Swapping residues in an antibody Fv against a DUF4440 domain-containing protein

The target was a DUF4440 domain-containing protein from Betaproteobacteria: MKRRAALLNLALLPLAASAQVRLRSQTMTRLVRRFLDLETALIDALRDRDGAAAGRLLSEDFEQRDAAHPGEPIPRAEWLAAALGQWPGETWLEQMAVHDRGDTMLVSFLARPSAGPARFLVDVWVRAGDGWRLQVRYSSP

The starting heavy and light chains, each numbered sequentially, were: VH: EVQLQQPGPVLVKPGPSVKISCKASGFIFTKNTMHWVKQSHGKSLEWIGLVRPRFGDTYYNQQFKGKATLTVDTSSSTAYMDLNSLTSEDSAVYYCTREERGEYGFDVWGTGTTVTVSS VL: QIVLTQSPALMAASPGEKVTITCSVSSSISKYDLHWYQQKSETSPKPWIYGTSKLASGVPVRFSGSGSGTSYSLTISSMEAEDAATYYCQQDYDDPLTFGGGTKLEIK

Predicted starting complex, target first:
């Protein structure tokens, strides 16, 4: 029995769509609110298997780097293929901080799934026209 | 068609409260932030606050804390603003408007509701 | 809070004239967080220019916007009668979100 099939069954419950991202209590500056909304939009696009919406939030040179394999980045196309439809249900975004570098924003947070270990993410967002695109994700683990 | 529909003009007495609706259509309500703006006669536009339908949280301009209460009903895609303890200074046009991730400013405006508080 | 001061408050222009409206910001903001709205009598404001320089859908190309830091402007290269309206600048860089006092533009 695939985890994807179990997640789809849970996602069809009345609370599934609005319950995919949860907030822990934290002080919200306007900058934190903005990047929380962007991170939430990415998670929602992946859960919904909306590759076009997810892709519009990524830069063309997007990659992920994991602590376990630091010399082996996951390029954009491989990342999207693996991430679409495999989000594990509810995720808590906690302790977000944004370091403002002008046209680059360093966004750090804990992503805590309902099942499995929390991950510490550092997301590098770059200005692209009037919006933002995720250029690099660093993950620990 | 992306729309924010508000009720027509209301005339109220000082003291009680009024609740103004803002019905959204043509876009995904929970993927947007809803804002409220006051436009007084002879004055500029004043930001009242926002509500995020996805989370239900609110942020207010300090001037309007205690005066305005912002809520949403996600099942009907409707935002509400409740103005309490009405005085003549609350007479204005009130707009709801939306924001999508701060990228485009306020890109959709409601039809506006004129509130007249007569003594 | 960030104060936006528009100048002039009121002006008139003949058809074909170049019009420039300014928005002075009390502290430096990101140009991506400065927006303009057009409002005609008894109607809702309309998005006009966002992120300093991008035209909203349906806005004629005779409109342009520019600026950075504390100084921003809206320009009409050649005034037309339909451009008579009140124009507001607005910032969403920091809370509370604020608007300029408006510039009422009339046709001569």
């Amino acid at each position: 029995m695939k985890r994807r099939a179990a997640l789809l069954n849970l996602a069809l419950l009345p609370l599934a769509a609005s319950a995919q991202v949860r907030l822990r209590s934290q002080t919200m500056t306007r900058l934190v609110r903005r990047f929380l909304d962007l991170e939430t939009a990415l998670i929602d696009a992946l859960r919904d298997r909306d590759g076009a919406a997810a892709g519009r939030l990524l830069s063309e040179d997007f990659e992920q780097r994991d602590a376990a394999h630091p010399g082996e980045p996951i390029p954009r196309a491989e990342w999207l293929a693996a991430a679409l439809g495999q989000w594990p249900g509810e995720t808590w975004l906690e302790q977000m901080a944004v370091h403002d570098r002008g046209d680059t924003m360093l966004v750090s947070f804990l992503a805590r799934p309902s099942a499995g270990p929390a991950r510490f993410l550092v997301d590098v967002w770059v200005r692209a026209g009037d919006g933002w695109r995720l250029q690099v994700r660093y993950s620990s683990p | 068609e992306v729309q924010l529909q508000q009720p027509g003009p209301v005339l109220v007495k000082p003291g009680p409260s009024v609740k103004i609706s803002c019905k959204a259509s043509g876009f995904i309500f929970t993927k947007n932030t809803m804002h409220w703006v006051k436009q007084s006669h002879g004055k500029s536009l004043e930001w009242i606050g926002l509500v995020r339908p996805r989370f239900g949280d609110t942020y207010y301009n300090q001037q309007f804390k205690g005066k305005a209460t912002l809520t949403v009903d996600t099942s009907s895609s409707t935002a509400y603003m409740d103005l309490n303890s009405l005085t003549s200074e609350d007479s204005a046009v009130y707009y709801c408007t939306r924001e999508e991730r701060g990228e485009y400013g306020f890109d959709v405006w409601g039809t506006g509701t004129t509130v007249t508080v007569s003594s | 809070q960030i104060v936006l001061t528009q100048s002039p408050a009121l002006m008139a222009a003949s058809p074909g004239e170049k019009v420039t409206i300014t928005c002075s910001v009390s502290s430096s903001i990101s140009k991506y967080d400065l927006h303009w709205y057009q409002q005609k009598s008894e109607t809702s404001p309309k998005p006009w220019i966002y992120g300093t320089s991008k035209l909203a859908s349906g806005v004629p190309v005779r409109f342009s916007g520019s600026g950075s830091g504390t100084s921003y402007s809206l320009t009409i290269s050649s005034m037309e009668a339909e451009d008579a309206a009140t124009y507001y600048c607005q910032q969403d860089y920091d809370d509370p979100l604020t608007f300029g006092g408006g510039t009422k533009l009339e046709i001569k």

Every structure and outcome here came from a model's prediction, not from an experiment.

The first design made the swap heavy T30K in CDR-H1, where the threonine had no steady contact with the target. Against the starting design, which served as the reference, the variant roughly tied on predicted affinity. The lysine found no lasting partner either, and a new backbone hydrogen bond from heavy Gly102 to target Arg34 brought no clear benefit. The reference was unchanged.

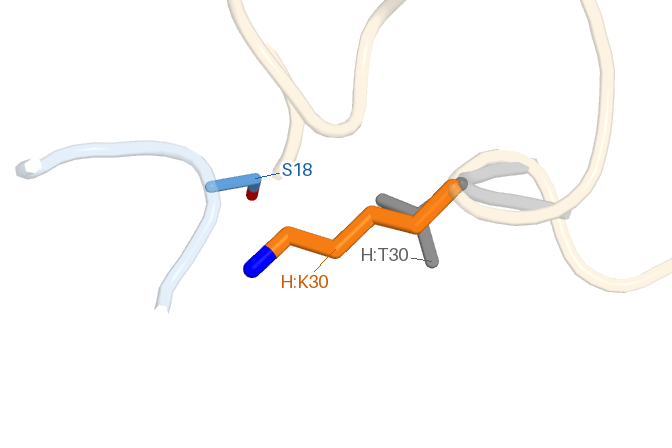
Heavy T30K is shown near target Ser18, with the old side chain gray, the new one orange and target residues blue. Each close-up shows one of several predicted models, with close polar atoms joined by dashes; a bond that most other predictions lack is treated as absent in the text.

Heavy G102N replaced a CDR-H3 glycine that only grazed target Arg30 and Arg34. With this swap, the binder was predicted to bind about equally well. The pose shifted, and the asparagine lay against target Leu38 and Gly131 and hydrogen-bonded to the backbone of target Trp132. However, heavy Arg101 and Glu103 lost their own contacts with those same leucine and glycine residues, so the design may simply have traded one set of contacts for another. It was not kept.

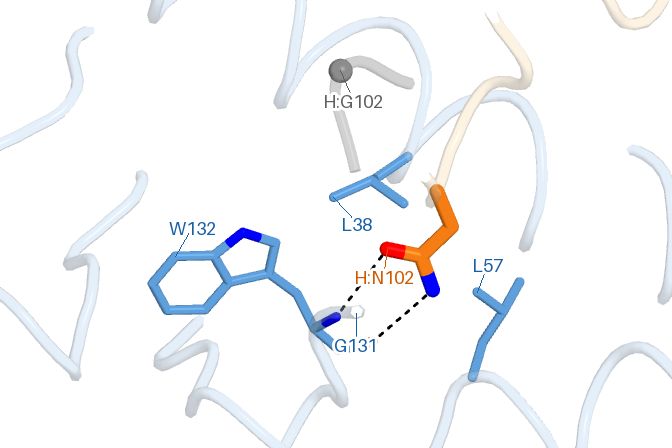
Heavy G102N is shown with target Leu38, Gly131 and Trp132, with the old binder laid onto the new pose.

Light Y32F removed the hydroxyl from a CDR-L1 tyrosine that rested against target Arg127. The swap did not appreciably move predicted binding, and the reference stayed. Phenylalanine kept the same contact, which suggested that the ring mattered more than the hydroxyl. Aromatic faces generally pair well with the flat, positively charged end of an arginine.

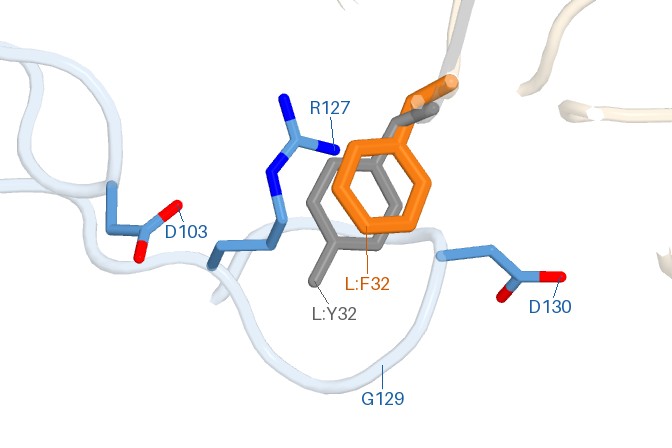
Light Y32F is shown with target Asp103, Arg127 and Asp130.

The next design was heavy T33Y + R54N. Heavy Thr33, in CDR-H1, brushed target Asp37. Heavy Arg54, in CDR-H2, lay against target Thr40 and formed a salt bridge with target Asp44, close to the like charge of target Arg47. Against the reference, the variant lost heavily on predicted affinity and was dropped. The model could not place it reliably on the target. Crowding by the tyrosine or loss of the arginine's contacts could have contributed, but neither swap was tested alone.

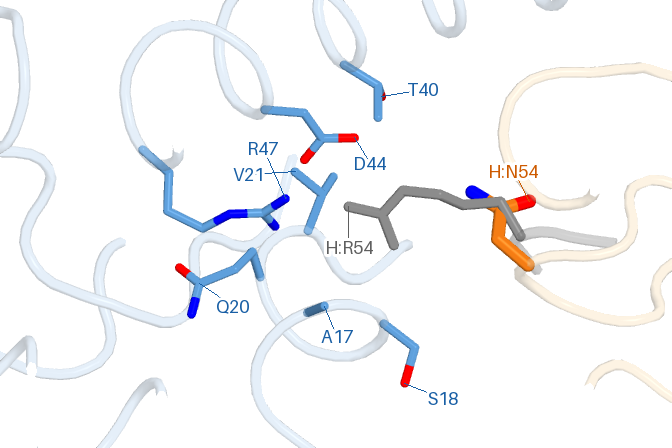
Heavy R54N is shown with target Thr40, Asp44 and Arg47, with the variant laid onto the earlier design's pose.

Heavy Y59W enlarged a CDR-H2 ring that leaned on target Arg33. With tryptophan there, the binder was expected to bind worse, and the swap was set aside. The new ring still met that arginine, but heavy Arg101 lost touch with target Leu38, and light Asp92 lost its backbone hydrogen bond to target Arg34. The extra bulk may have disturbed the fit without adding a partner.

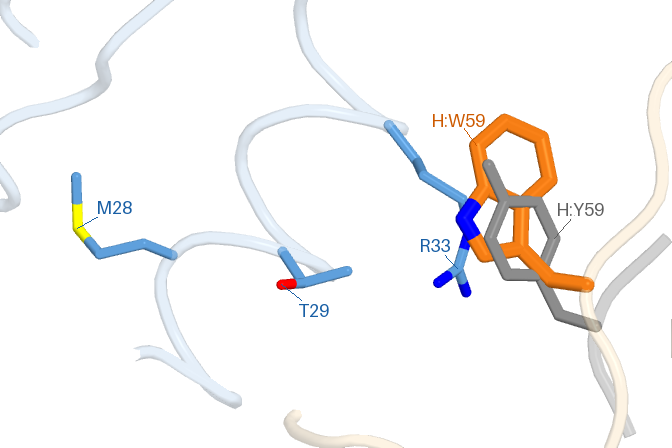
Heavy Y59W is shown with target Met28, Thr29 and Arg33.

Light Y32R put a positive charge in place of the ring beside target Arg127. This swap impaired predicted binding and was not kept. The new arginine formed a salt bridge with target Asp100, but it also sat close to target Arg34 and Arg127. Repulsion, together with the missing ring, probably outweighed the new charge pair.

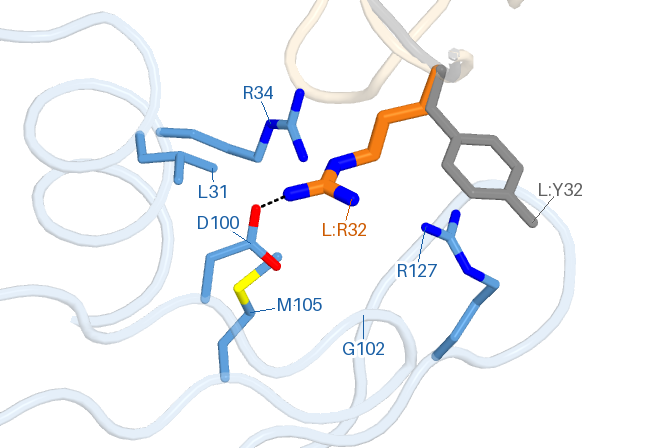
Light Y32R is shown with target Arg34, Asp100 and Arg127, with the old binder laid onto the new pose.

Light D33Q neutralized a CDR-L1 aspartate that formed a salt bridge with target Arg34. The variant was about level with the reference on predicted affinity and did not replace it. Glutamine still lay against the arginine, so this particular salt bridge seemed dispensable, perhaps because light Asp92 also offered that arginine a negative charge.

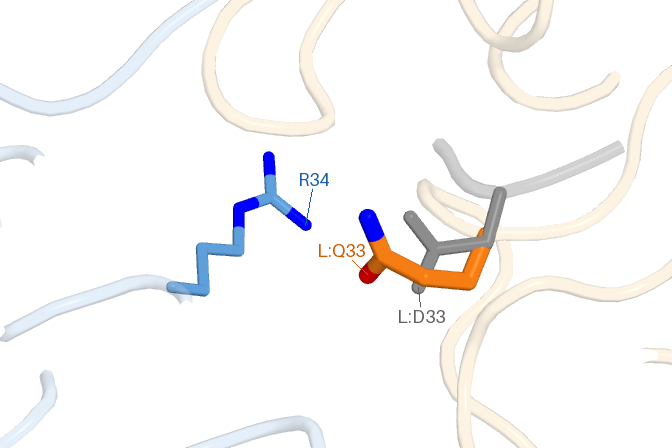
Light D33Q is shown with target Arg34.

Light Y32S exchanged the tyrosine against target Arg127 for a small polar residue. With this swap, the binder was predicted to bind far worse, and the reference stood. No trustworthy pose emerged. Taken with the phenylalanine and arginine variants, the result suggested that this position needed an aromatic ring, for which neither a hydroxyl nor a long charged chain could substitute.

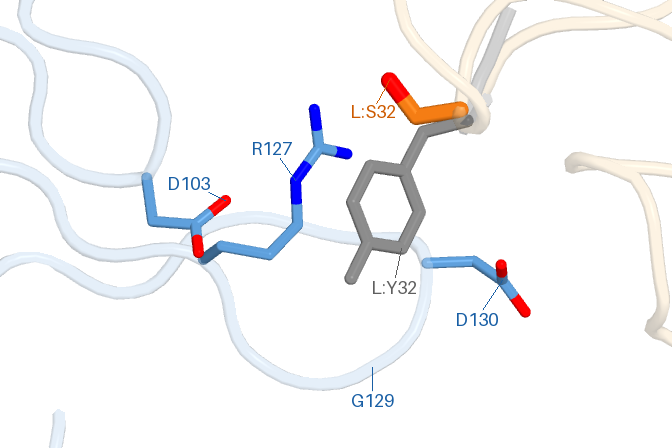
Light Y32S is shown with target Asp103, Arg127 and Asp130, with the variant laid onto the earlier design's pose.

Heavy T30K + K31R changed neighbors in CDR-H1. The threonine had no steady partner, and the lysine only just reached target Asp48. The pair improved predicted binding and became the new reference. Heavy Arg31 formed salt bridges with target Asp44 and Asp48, despite lying near target Arg47, while heavy Lys30 still had no steady contact. Since T30K alone had tied, K31R was the likely source of the gain. Arginine spreads its charge over a broad group with several hydrogen-bond donors, which suits aspartates on successive turns of a helix.

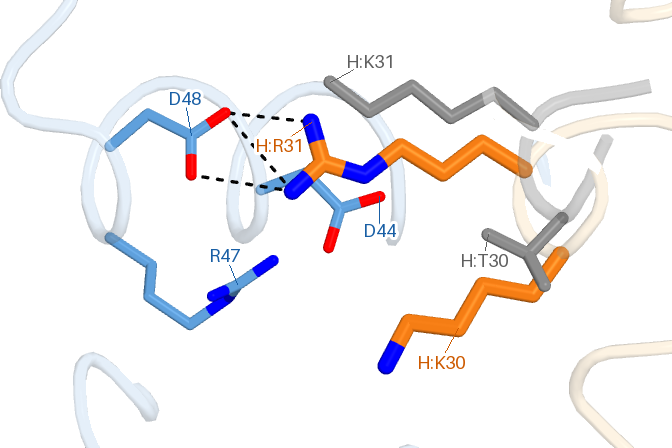
Heavy T30K + K31R is shown with target Asp44, Arg47 and Asp48.

Heavy R101Y replaced a CDR-H3 arginine that lay along target Leu38 and Ala41. Against the updated reference, the variant lost on predicted affinity and was discarded. The tyrosine touched target Asp37 instead, and heavy Arg31 gave up target Asp44 while gaining a salt bridge with target Asp50. A long, flexible, positive side chain probably suited this acidic stretch of helix better than a rigid, neutral ring.

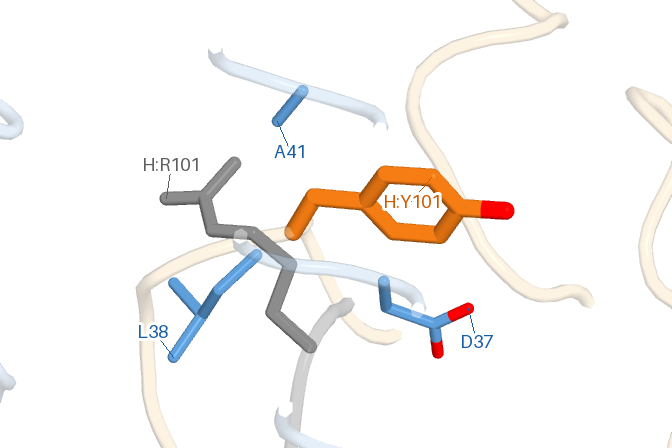
Heavy R101Y is shown with target Asp37, Leu38 and Ala41.

Heavy D57L changed a CDR-H2 aspartate that made only glancing contact with target Leu23. With leucine there, the binder was expected to bind worse, so the reference was retained. The two leucines hardly met, and no real hydrophobic contact formed. Meanwhile, heavy Arg52 and Tyr59 lost their packing against target Arg33, and heavy Arg54 left target Thr40. The aspartate may have helped arrange its own loop, though its direct contacts did not explain the loss.

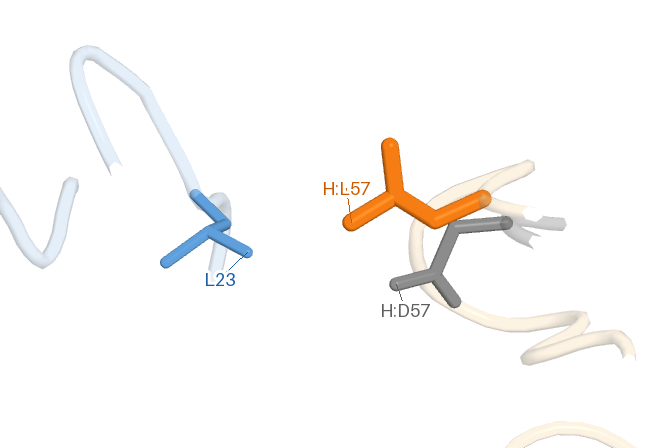
Heavy D57L is shown with target Leu23.

Heavy T33N altered the CDR-H1 threonine at the edge of target Asp37. The swap strengthened predicted binding and joined T30K + K31R in the reference. Asparagine hydrogen-bonded to the aspartate, probably because its amide extends a donor slightly farther than threonine's hydroxyl while adding little bulk. Nearby contacts also rearranged: heavy Arg31 traded target Asp44 for Asp50, and heavy Phe55 moved from target Leu36 to Thr40.

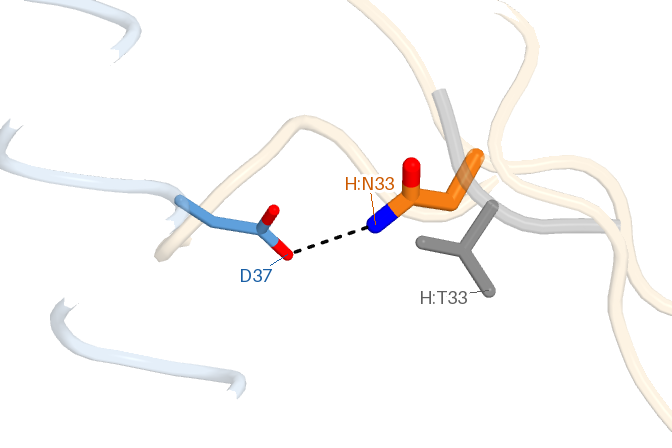
Heavy T33N is shown with target Asp37.

Heavy D57Y placed a large ring where the aspartate skimmed target Leu23. The variant fell far behind the reference on predicted affinity and was dropped. The pose shifted, leaving the tyrosine only faintly in touch with target Leu93, and light Tyr32 lost its hydrogen bond and packing with target Asp103. Both replacements for heavy Asp57 had removed a negative charge and added hydrophobic bulk, and either feature might have unsettled the loop.

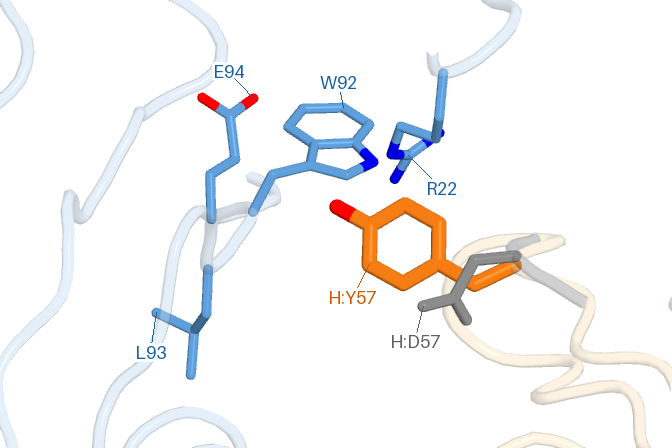
Heavy D57Y is shown with target Arg22, Trp92 and Leu93, with the old binder laid onto the new pose.

Heavy Y59I + R101S shortened side chains in CDR-H2 and CDR-H3. In the reference, the tyrosine rested on target Met28 and Arg33, while the arginine ran along target Asp37 and Ala41 and formed a salt bridge with target Asp44. With both swaps, the binder was predicted to bind far worse, and neither was kept. The isoleucine retained only target Arg33, and the serine only target Asp37. Lost surface and the lost salt bridge were plausible causes, but the blame could not be divided between the swaps.

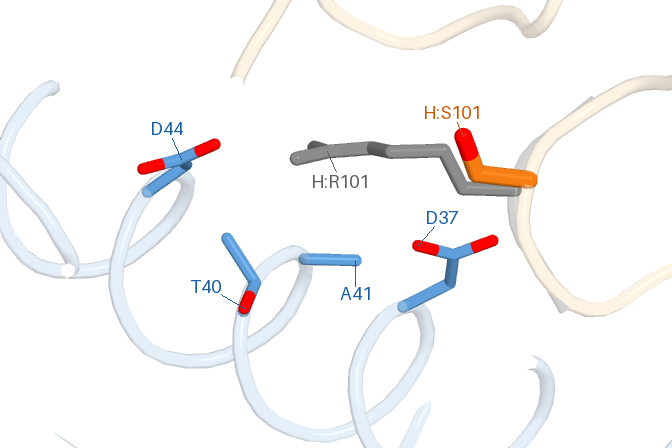
Heavy R101S is shown with target Asp37, Thr40, Ala41 and Asp44.

Heavy R54Y replaced the CDR-H2 arginine that lay against target Thr40 and paired with target Asp44, near the positive charge of target Arg47. The swap improved predicted binding and was carried into the reference. Tyrosine kept both partners, now hydrogen-bonding to the aspartate. It also reached target Gln20 and Val21, with a hydrogen bond to the valine's backbone. Heavy Lys30 gained a hydrogen bond to target Gln20, and heavy Arg31 returned from target Asp50 to Asp44. The ring probably helped by spanning the target's helix and a neighboring strand while removing a repulsive charge. The much smaller asparagine tried earlier would have lacked that reach.

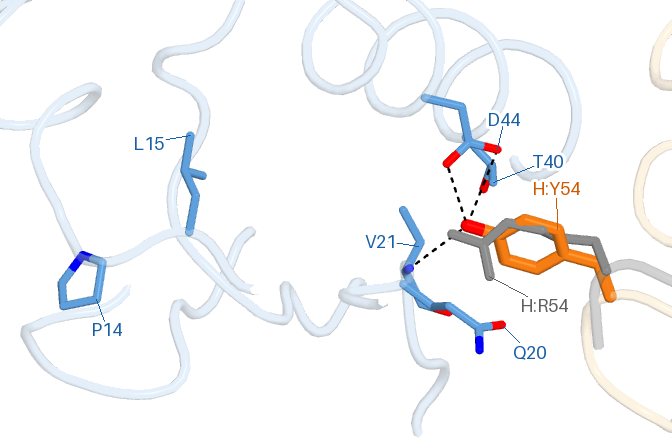
Heavy R54Y is shown with target Gln20, Val21, Thr40 and Asp44.

The best design overall carried heavy T30K + K31R + T33N + R54Y and an unchanged light chain. Its interface was modelled with confidence, and it was predicted to bind far better than the starting design. Its sequences were: VH: EVQLQQPGPVLVKPGPSVKISCKASGFIFKRNNMHWVKQSHGKSLEWIGLVRPYFGDTYYNQQFKGKATLTVDTSSSTAYMDLNSLTSEDSAVYYCTREERGEYGFDVWGTGTTVTVSS VL: QIVLTQSPALMAASPGEKVTITCSVSSSISKYDLHWYQQKSETSPKPWIYGTSKLASGVPVRFSGSGSGTSYSLTISSMEAEDAATYYCQQDYDDPLTFGGGTKLEIK

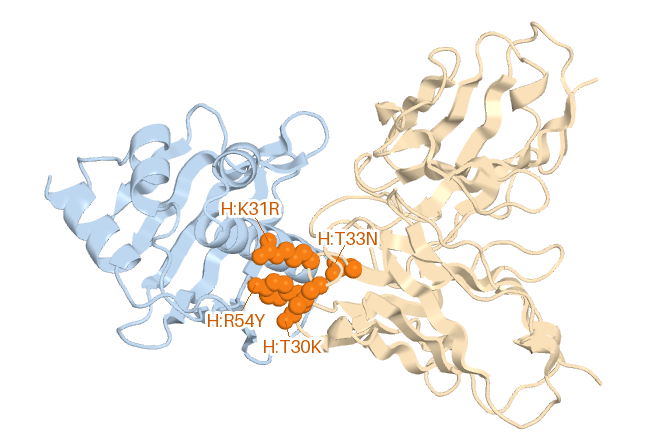
The whole final complex is shown with the target pale blue, the binder pale orange and the side chains that differ from the start as orange spheres.

The predictions favored a binder that followed the changing charge along the target's helix. At the acidic end, they favored arginine at heavy 31 for target Asp44 and Asp48, arginine at heavy 101 to lie along the helix, and a compact hydrogen-bond donor at heavy 33 for target Asp37, which heavy Arg52 also engaged. Tyrosine at heavy 54, beside heavy Phe55, extended the interface toward target Val21 and Leu23. At the basic end, light Asp92 and Asp95 met target Arg30, Arg33 and Arg34, while light 33 tolerated a neutral glutamine. The models also preferred tyrosine at heavy 59 against target Arg33, and an aromatic ring at light 32 against target Arg127.

The predictions argued against a small or positive residue at light 32, tryptophan at heavy 59, tyrosine at heavy 101, bulky hydrophobic replacements for heavy Asp57, and shortening heavy 59 and 101 together. They favored swaps that reached a nearby partner while leaving the central contacts in place.